Engineer: The target is a UPAR/Ly6 domain-containing protein from Vespertilionidae, possibly just one domain of it: ALRCFKCDLLNATGVCEHGEGSCQAMGSQECFLRKVYEDDRFQYGYQGCRDLCISMFILKPNTLVTIECCHDVSFCNRL

The starting binder is a 116-residue nanobody: EVKLVESGGGLVQPGGSLRLSCAASGSTFIPRIMGWYRQTPGKQRDLVADISRSGNTVYGDSVKGRFTISRDNTKNTVYLQMNSLKPEDTAVYYCYGVLSNGDEYWGQGTQVTVSS

A model of the two together, with the target as the first chain:
């Protein structure tokens, strides 16, 4: 079964400050990684298991949000 | 390069207890996740429990309330206290660790047998 990193708050140095653990991707879930950048610098992120995960990005002034989905190997949602 | 060494398996009667230990060596990094899977012959490995560096735990449904996982980050060691053991807990128990970069490491397994 596919397992993923879980983290409710990844800080700018890539360390999980809250909610560190693992989750099992059930059914059609994939491993999920959301990253928020400000001025091209990584600021914080989130890891987990998600239904209906679509890799994408959102551009705003001075802010980039990326969403990365994967299911090729367990714990693929790494920084 | 990370090596996992299990200990504490054995034969026990139903209702008994065992404590498994697993030490990780060969790395300067503390695994982000440590835990245990188990496997019965002819079946896939099932999650028993895992625990993060900060102490957050996940348990398999069949062991909740009976098993307790803990870890000692200073010794880079994970423990599994197994209480109220049942014959269906009979399996090979594998220690498991994951580094932050996603690299997974597995022990060689220790047999736990619960039989009257």
């Amino acid at each position: 079964a596919l397992r993923c990193f879980k983290c409710d708050l990844l800080n700018a140095t890539g360390v999980c400050e809250h909610g560190e653990g693992s989750c099992q991707a059930m059914g059609s879930q994939e491993c999920f990684l959301r990253k928020v950048y400000e001025d091209d610098r990584f600021q914080y992120g989130y890891q987990g298991c998600r239904d209906l995960c679509i890799s994408m990005f959102i551009l705003k002034p001075n802010t980039l949000v990326t969403i990365e989905c994967c299911h090729d190997v367990s714990f693929c949602n790494r920084l | 390069e990370v090596k996992l060494v299990e200990s504490g398996g054995g034969l026990v009667q139903p209702g008994g207890s065992l404590r498994l230990s697993c030490a990780a060596s060969g790395s300067t990094f503390i695994p982000r996740i440590m835990g245990w899977y188990r496997q019965t012959p002819g079946k896939q490995r099932d999650l028993v429990a895992d625990i993060s560096r900060s102490g957050n735990t996940v348990y398999g449904d069949s062991v909740k309330g009976r098993f307790t996982i803990s870890r000692d980050n200073t010794k880079n060691t994970v423990y599994l206290q197994m209480n109220s053991l049942k014959p269906e807990d009979t399996a090979v128990y594998y220690c498991y660790g994951v580094l932050s970069n996603g690299d997974e490491y597995w022990g060689q397994g220790t047999q736990v047998t619960v039989s009257s």

Where do they meet?

Analyst: Every structure and binding effect discussed here is computed rather than measured. Numbering runs sequentially along each chain. In the binder's CDR1 loop, R32 lies against target F5 and E20, forms a salt bridge with that glutamate, and hydrogen-bonds to target Q47 and the backbone of target K6. Binder I33 rests on target G21. In CDR2, S52, R53 and N56 gather around target E20, while D50 hydrogen-bonds to target S22. In CDR3, Y96, V98 and E104 meet target F75, with V98 also reaching target F5.

Engineer: After I33Q, Y96R and V98I, how well is this binder predicted to bind?

Analyst: Probably far less well than before. The old side chains cover target G21, F5 and F75, and the variant has no reliable modelled placement. Putting polar and charged groups against that nonpolar surface may be costly, but the changes cannot be judged separately.

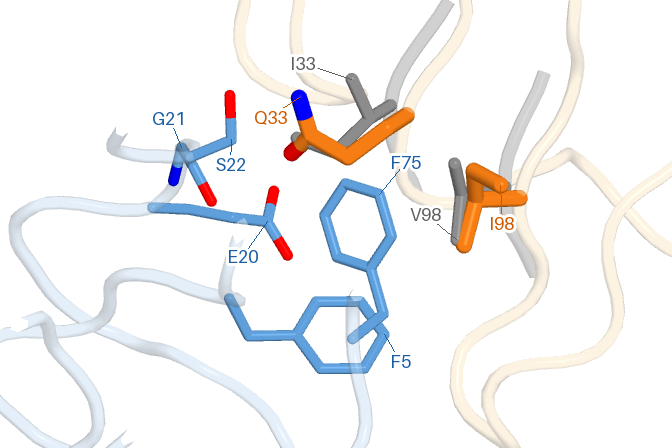
I33Q and V98I are shown with old side chains in gray, new ones in orange, and target residues including F5, G21 and F75 in blue. The close-ups each come from a single predicted structure, whose polar contacts are dashed; the text counts only contacts that most of the models share.

Engineer: Does binding rise after R32F, N56T and E104V?

Analyst: No, it is predicted to fall sharply, with no dependable pose. Phenylalanine cannot reproduce the salt bridge and hydrogen bonds of binder R32, which is a plausible cause. However, the residues touching the target's E20 backbone and F75 change too.

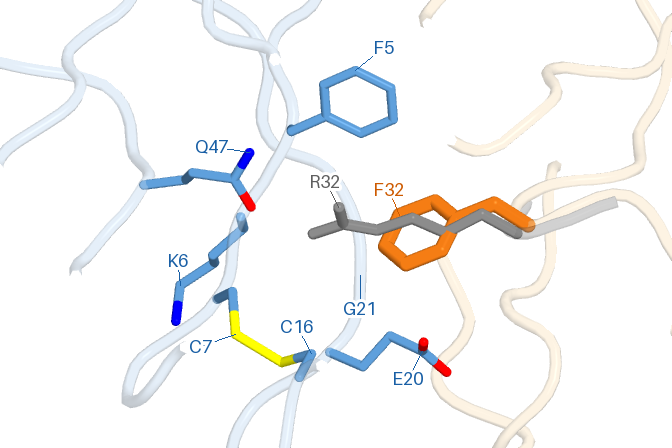
R32F is shown with target F5, K6, E20 and Q47.

Engineer: Is the I33P, D50A and Y96F variant worse at binding than the running best?

Analyst: Yes, far worse in the prediction, and its position is uncertain. Alanine cannot keep the side-chain hydrogen bond to target S22, and proline may distort the binder beside target G21. The effect of trimming tyrosine's hydroxyl near target F75 is unknown.

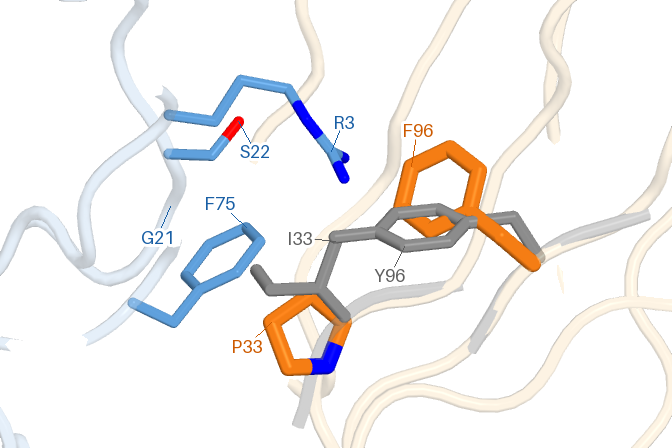
I33P and Y96F are overlaid on the earlier pose with target G21, S22 and F75.

Engineer: Is the R32V, S52G and L99F variant expected to bind less well than the running best?

Analyst: Yes, weaker binding is predicted. Binder V32 still lies against target F5 and E20 but loses arginine's polar links, and G52 gives up serine's bond to the target E20 backbone. Binder F99 only grazes target F5, as leucine does. Binder I33 gains packing with target F5, S22 and F75, apparently too little to compensate.

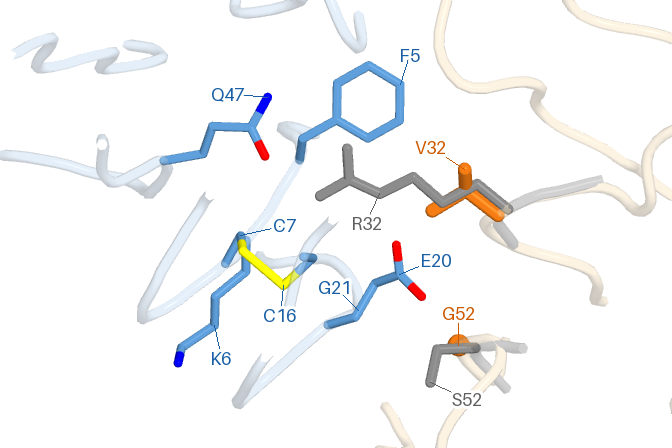
R32V and S52G are shown with target F5, K6, E20 and Q47.

Engineer: How well is it predicted to bind after Y96T alone?

Analyst: Probably better than before, and this becomes the running best. Tyrosine rests against target F75, whereas threonine makes no lasting target contact. The contacts do not explain the gain, though a smaller residue might let its neighbours settle more comfortably.

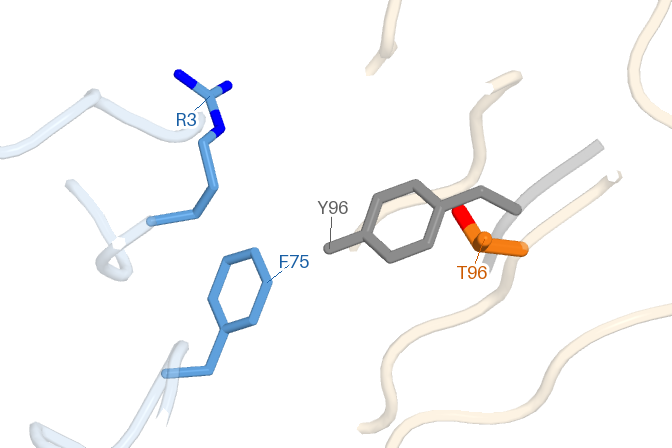
Y96T is shown with target R3 and F75.

Engineer: With Y96T carried forward, does binding rise after T28I, V58L and E104V?

Analyst: No, predicted binding falls a long way. Binder position 28 stays out of steady contact. Binder L58 brushes target R3 and C23 as well as S22, and V104 keeps a faint touch on target F75 while losing one on S74. Such small shifts leave the drop unexplained.

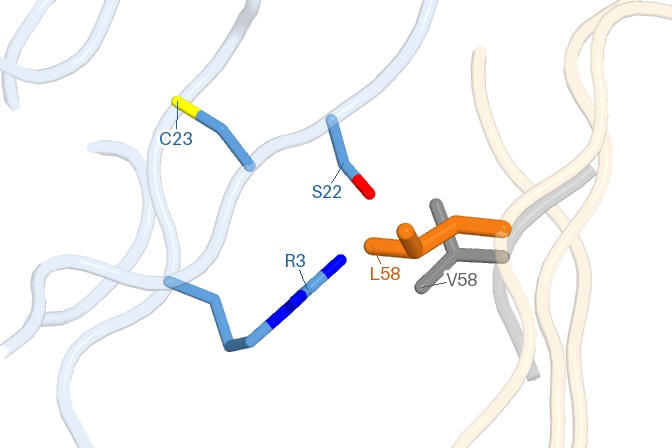
V58L is shown with target R3, S22 and C23.

Engineer: Is the R53H and E104Q variant worse than the running best?

Analyst: No, it is predicted to bind better, and both changes are kept. Binder H53 trades arginine's salt bridge to target E20 for a hydrogen bond from its own backbone. Binder S54 gains backbone and side-chain bonds to that glutamate, though R32 stops packing against it. Binder Q104 sits against target F75, which E104 only skims in the Y96T design. A neutral amide may suit the ring better, but either change could supply the gain.

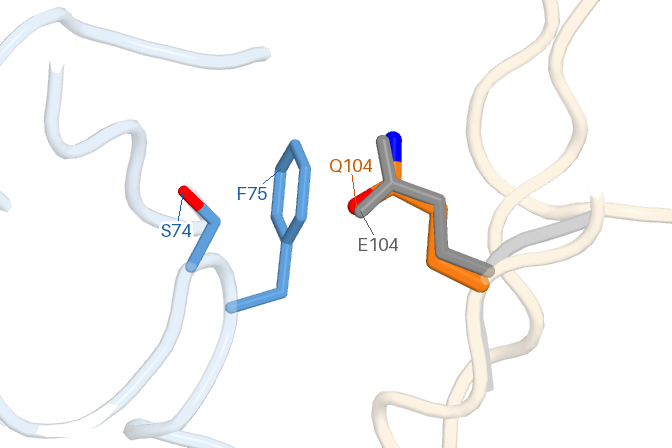
E104Q is shown with target S74 and F75.

Engineer: Is it expected to bind less well on adding P31F, T96N and D103R?

Analyst: No, better binding is expected, and this step gives the new running best. None of these positions holds a steady target contact before or after. An effect on loop shape or overall charge is possible, but the contacts offer no explanation.

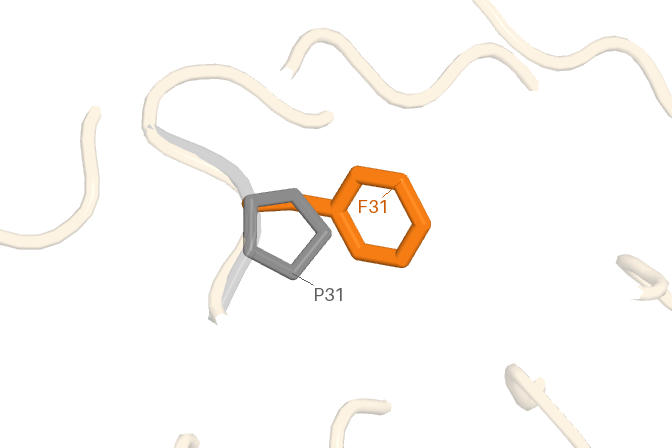
P31F is shown with no target residue near enough to draw.

Engineer: From there, how well is it predicted to bind after N56H, N101Q and Q104W?

Analyst: Probably much less well. Binder W104 lies against target S74 and F75 and bonds to the former's backbone, while Q101 preserves a backbone bond to target R78. But binder H56 swaps its predecessor's bond to target E20 for packing on target G21, and binder S52 and H53 also lose their bonds to that glutamate. Damage to this network may outweigh what tryptophan adds.

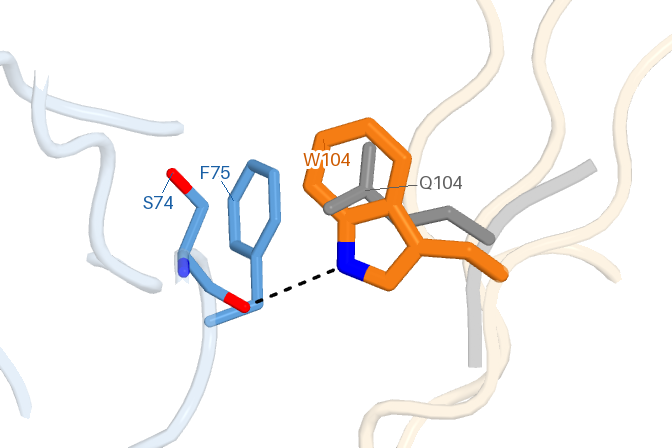
Q104W is shown with target S74 and F75.

Engineer: Does binding rise after R32A and Q104D?

Analyst: No, it falls steeply in the prediction. Alanine scarcely reaches target F5 and E20, and arginine's polar links to target K6, E20 and Q47 vanish. Binder D104 loses hold of target F75, and binder S52 drops a bond to target E20. Both replacements may simply be too short.

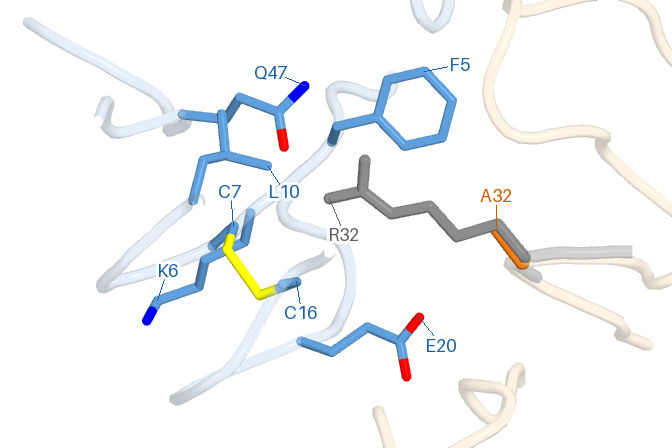
R32A is shown with target F5, K6, E20 and Q47.

Engineer: Is the I33H, S52Q and L99F variant worse than the running best?

Analyst: Yes, predicted binding is far worse, and no trustworthy arrangement emerges. In the running best, I33 fits against target F5 and G21, S52 bonds to both backbone and side chain of target E20, and L99 is marginal. Histidine's polarity or glutamine's length may disturb those close fits.

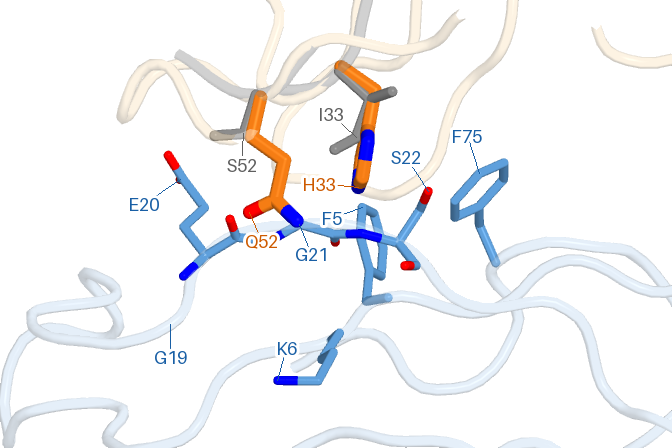
I33H and S52Q are overlaid on the earlier pose with target F5, E20 and G21.

Engineer: Is the D50Y and S100R variant expected to bind less well than the running best?

Analyst: Yes, much weaker binding is predicted, with the new contacts unresolved. Binder D50 has a salt bridge to target R3 and a hydrogen bond to target S22, a role that bulky, neutral tyrosine seems ill suited to fill. Binder S100 brushes target F5 and R78, so arginine there might also meet charge repulsion.

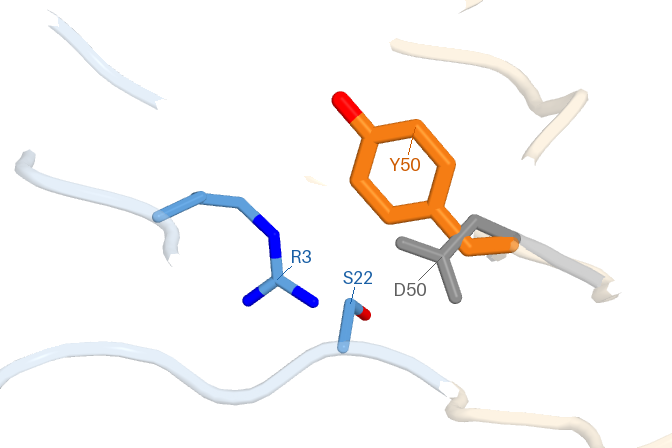
D50Y is overlaid on the earlier pose with target R3 and S22.

Engineer: After G102D alone, how well is it predicted to bind?

Analyst: Probably far less well. Glycine lightly touches target F5, S74, F75 and R78. Aspartate presses against target F75 and R78 and forms a salt bridge with the latter, so added contacts accompany a worse result. The loop may need glycine's backbone freedom, or a carboxylate may be costly to strip of water beside the aromatic ring.

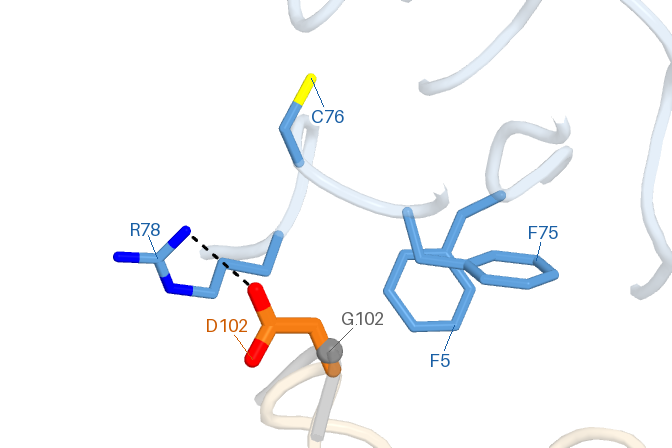
G102D is shown with target F5, F75 and R78.

Engineer: Does binding rise after R32F, I33F and V58F?

Analyst: No, a large fall is predicted, without a credible pose. The binder gives up arginine's polar groups and puts larger rings where I33 meets target F5 and G21 and where V58 skims target R3 and S22. Lost bonds and crowding could both contribute.

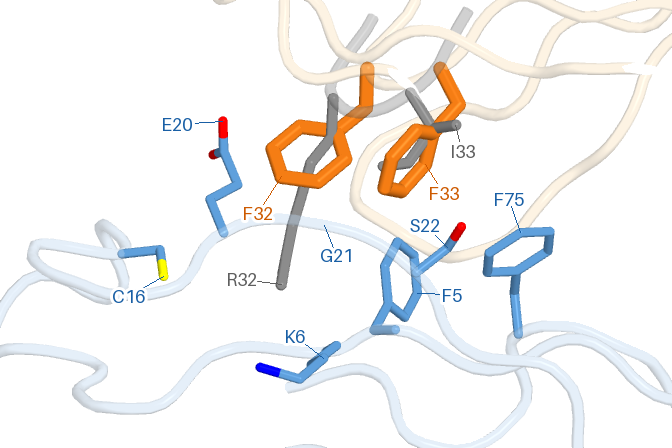
R32F and I33F are shown with target F5, K6, E20 and G21.

Engineer: Is the I33E and N56V variant worse than the running best?

Analyst: Yes, it is expected to bind far worse, and it cannot be placed with confidence. Glutamate brings charge to a nonpolar contact with target F5 and G21, while valine lacks the amide that bonds to the target E20 backbone. Either mismatch could matter.

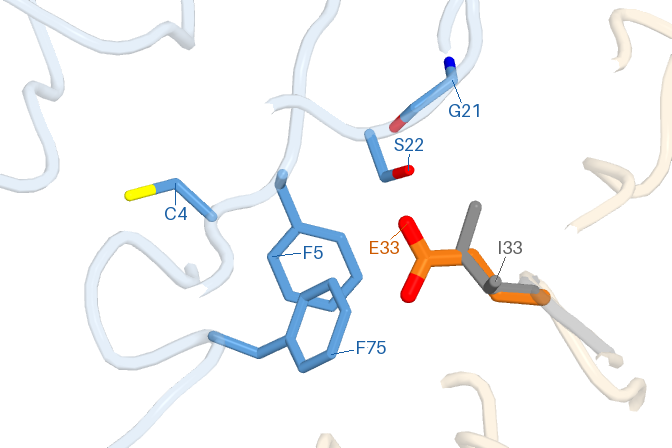
I33E is overlaid on the earlier pose with target F5, G21 and F75.

Engineer: Is it expected to bind less well with S100T, G102A and Q104R?

Analyst: Yes, far weaker binding is predicted, and the bound geometry is unclear. Binder S100 and G102 lightly touch the patch around target F5 and R78, and Q104 rests on target F75. Every replacement is larger, so CDR3 may no longer fit there.

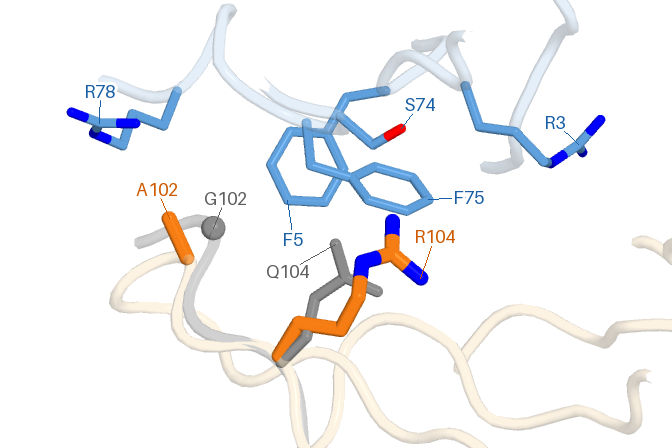
Q104R and G102A are overlaid on the earlier pose with target S74, F75 and R78.

Engineer: How well is it predicted to bind after D50Y and S52T?

Analyst: Probably much less well, with no settled placement. Tyrosine again removes the charge that pairs with target R3. Threonine keeps a hydroxyl, but its extra methyl could disturb the bonds serine makes to target E20. This step isolates neither effect.

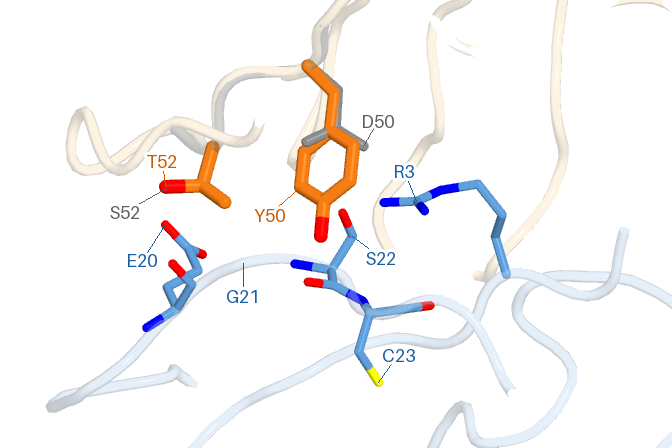
D50Y and S52T are overlaid on the earlier pose with target R3, E20 and S22.

Engineer: Does binding rise after R32T, S52L and G102A?

Analyst: No, it is predicted to fall heavily, leaving no reliable contacts to inspect. Binder R32 and S52 both grip target E20, and their replacements lack the charge and the hydroxyl respectively. That loss may be compounded by alanine restricting the loop beside target F75.

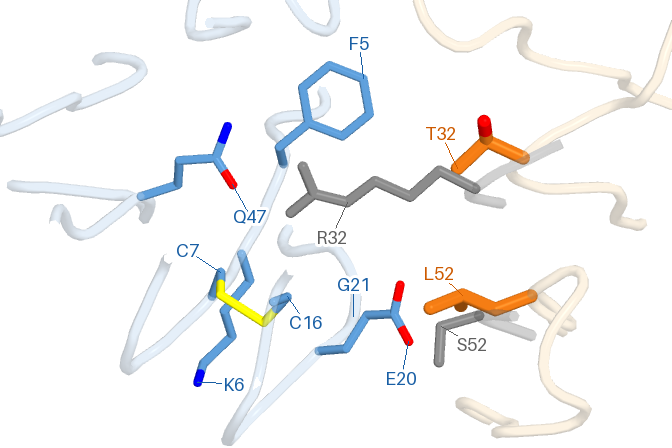
R32T and S52L are shown with target F5, K6, E20 and Q47.

Engineer: Which design is best overall?

Analyst: The one carrying P31F, R53H, Y96N (by way of threonine), D103R and E104Q. It is predicted to bind far better than the start, with a confidently modelled interface: EVKLVESGGGLVQPGGSLRLSCAASGSTFIFRIMGWYRQTPGKQRDLVADISHSGNTVYGDSVKGRFTISRDNTKNTVYLQMNSLKPEDTAVYYCNGVLSNGRQYWGQGTQVTVSS

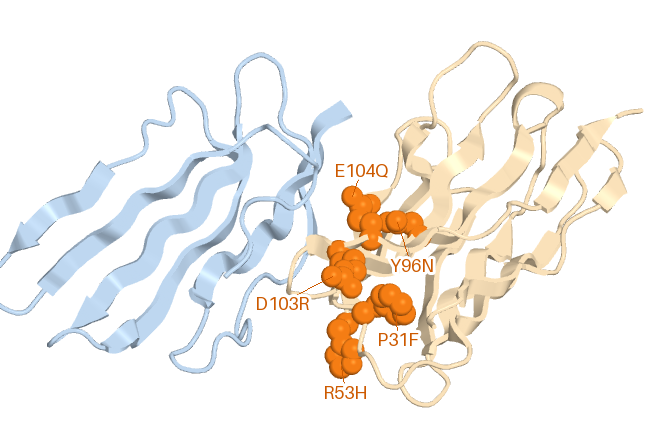
The final complex is shown with the target pale blue, the binder pale orange, and side chains that differ from the start as orange spheres.

Engineer: What does this target want from a binder?

Analyst: The predictions favor a polar network around target E20. Binder R32 supplies reach and positive charge, also engaging target F5, K6 and Q47. The small hydroxyl side chains of binder S52 and S54, the amide of N56 and the backbone of H53 add hydrogen bonds. Nearby, acidic binder D50 pairs with target R3 and S22, while framework Y37 lies against that arginine.

Over target F5, G21 and F75, they favor the moderate nonpolar side chains of binder I33 and V98, together with neutral Q104. Glycine is preferred at binder position 102, beside the backbone bond from N101 to target R78, and position 96 does well with a smaller polar residue in place of tyrosine.

They disfavor replacing binder R32 or D50, putting polarity or bulk at 33, disturbing the CDR2 hydrogen bonds, and placing aspartate at 102 despite its extra salt bridge. Only Y96T and G102D are seen in isolation, so the other preferences are inferences from contacts and grouped changes.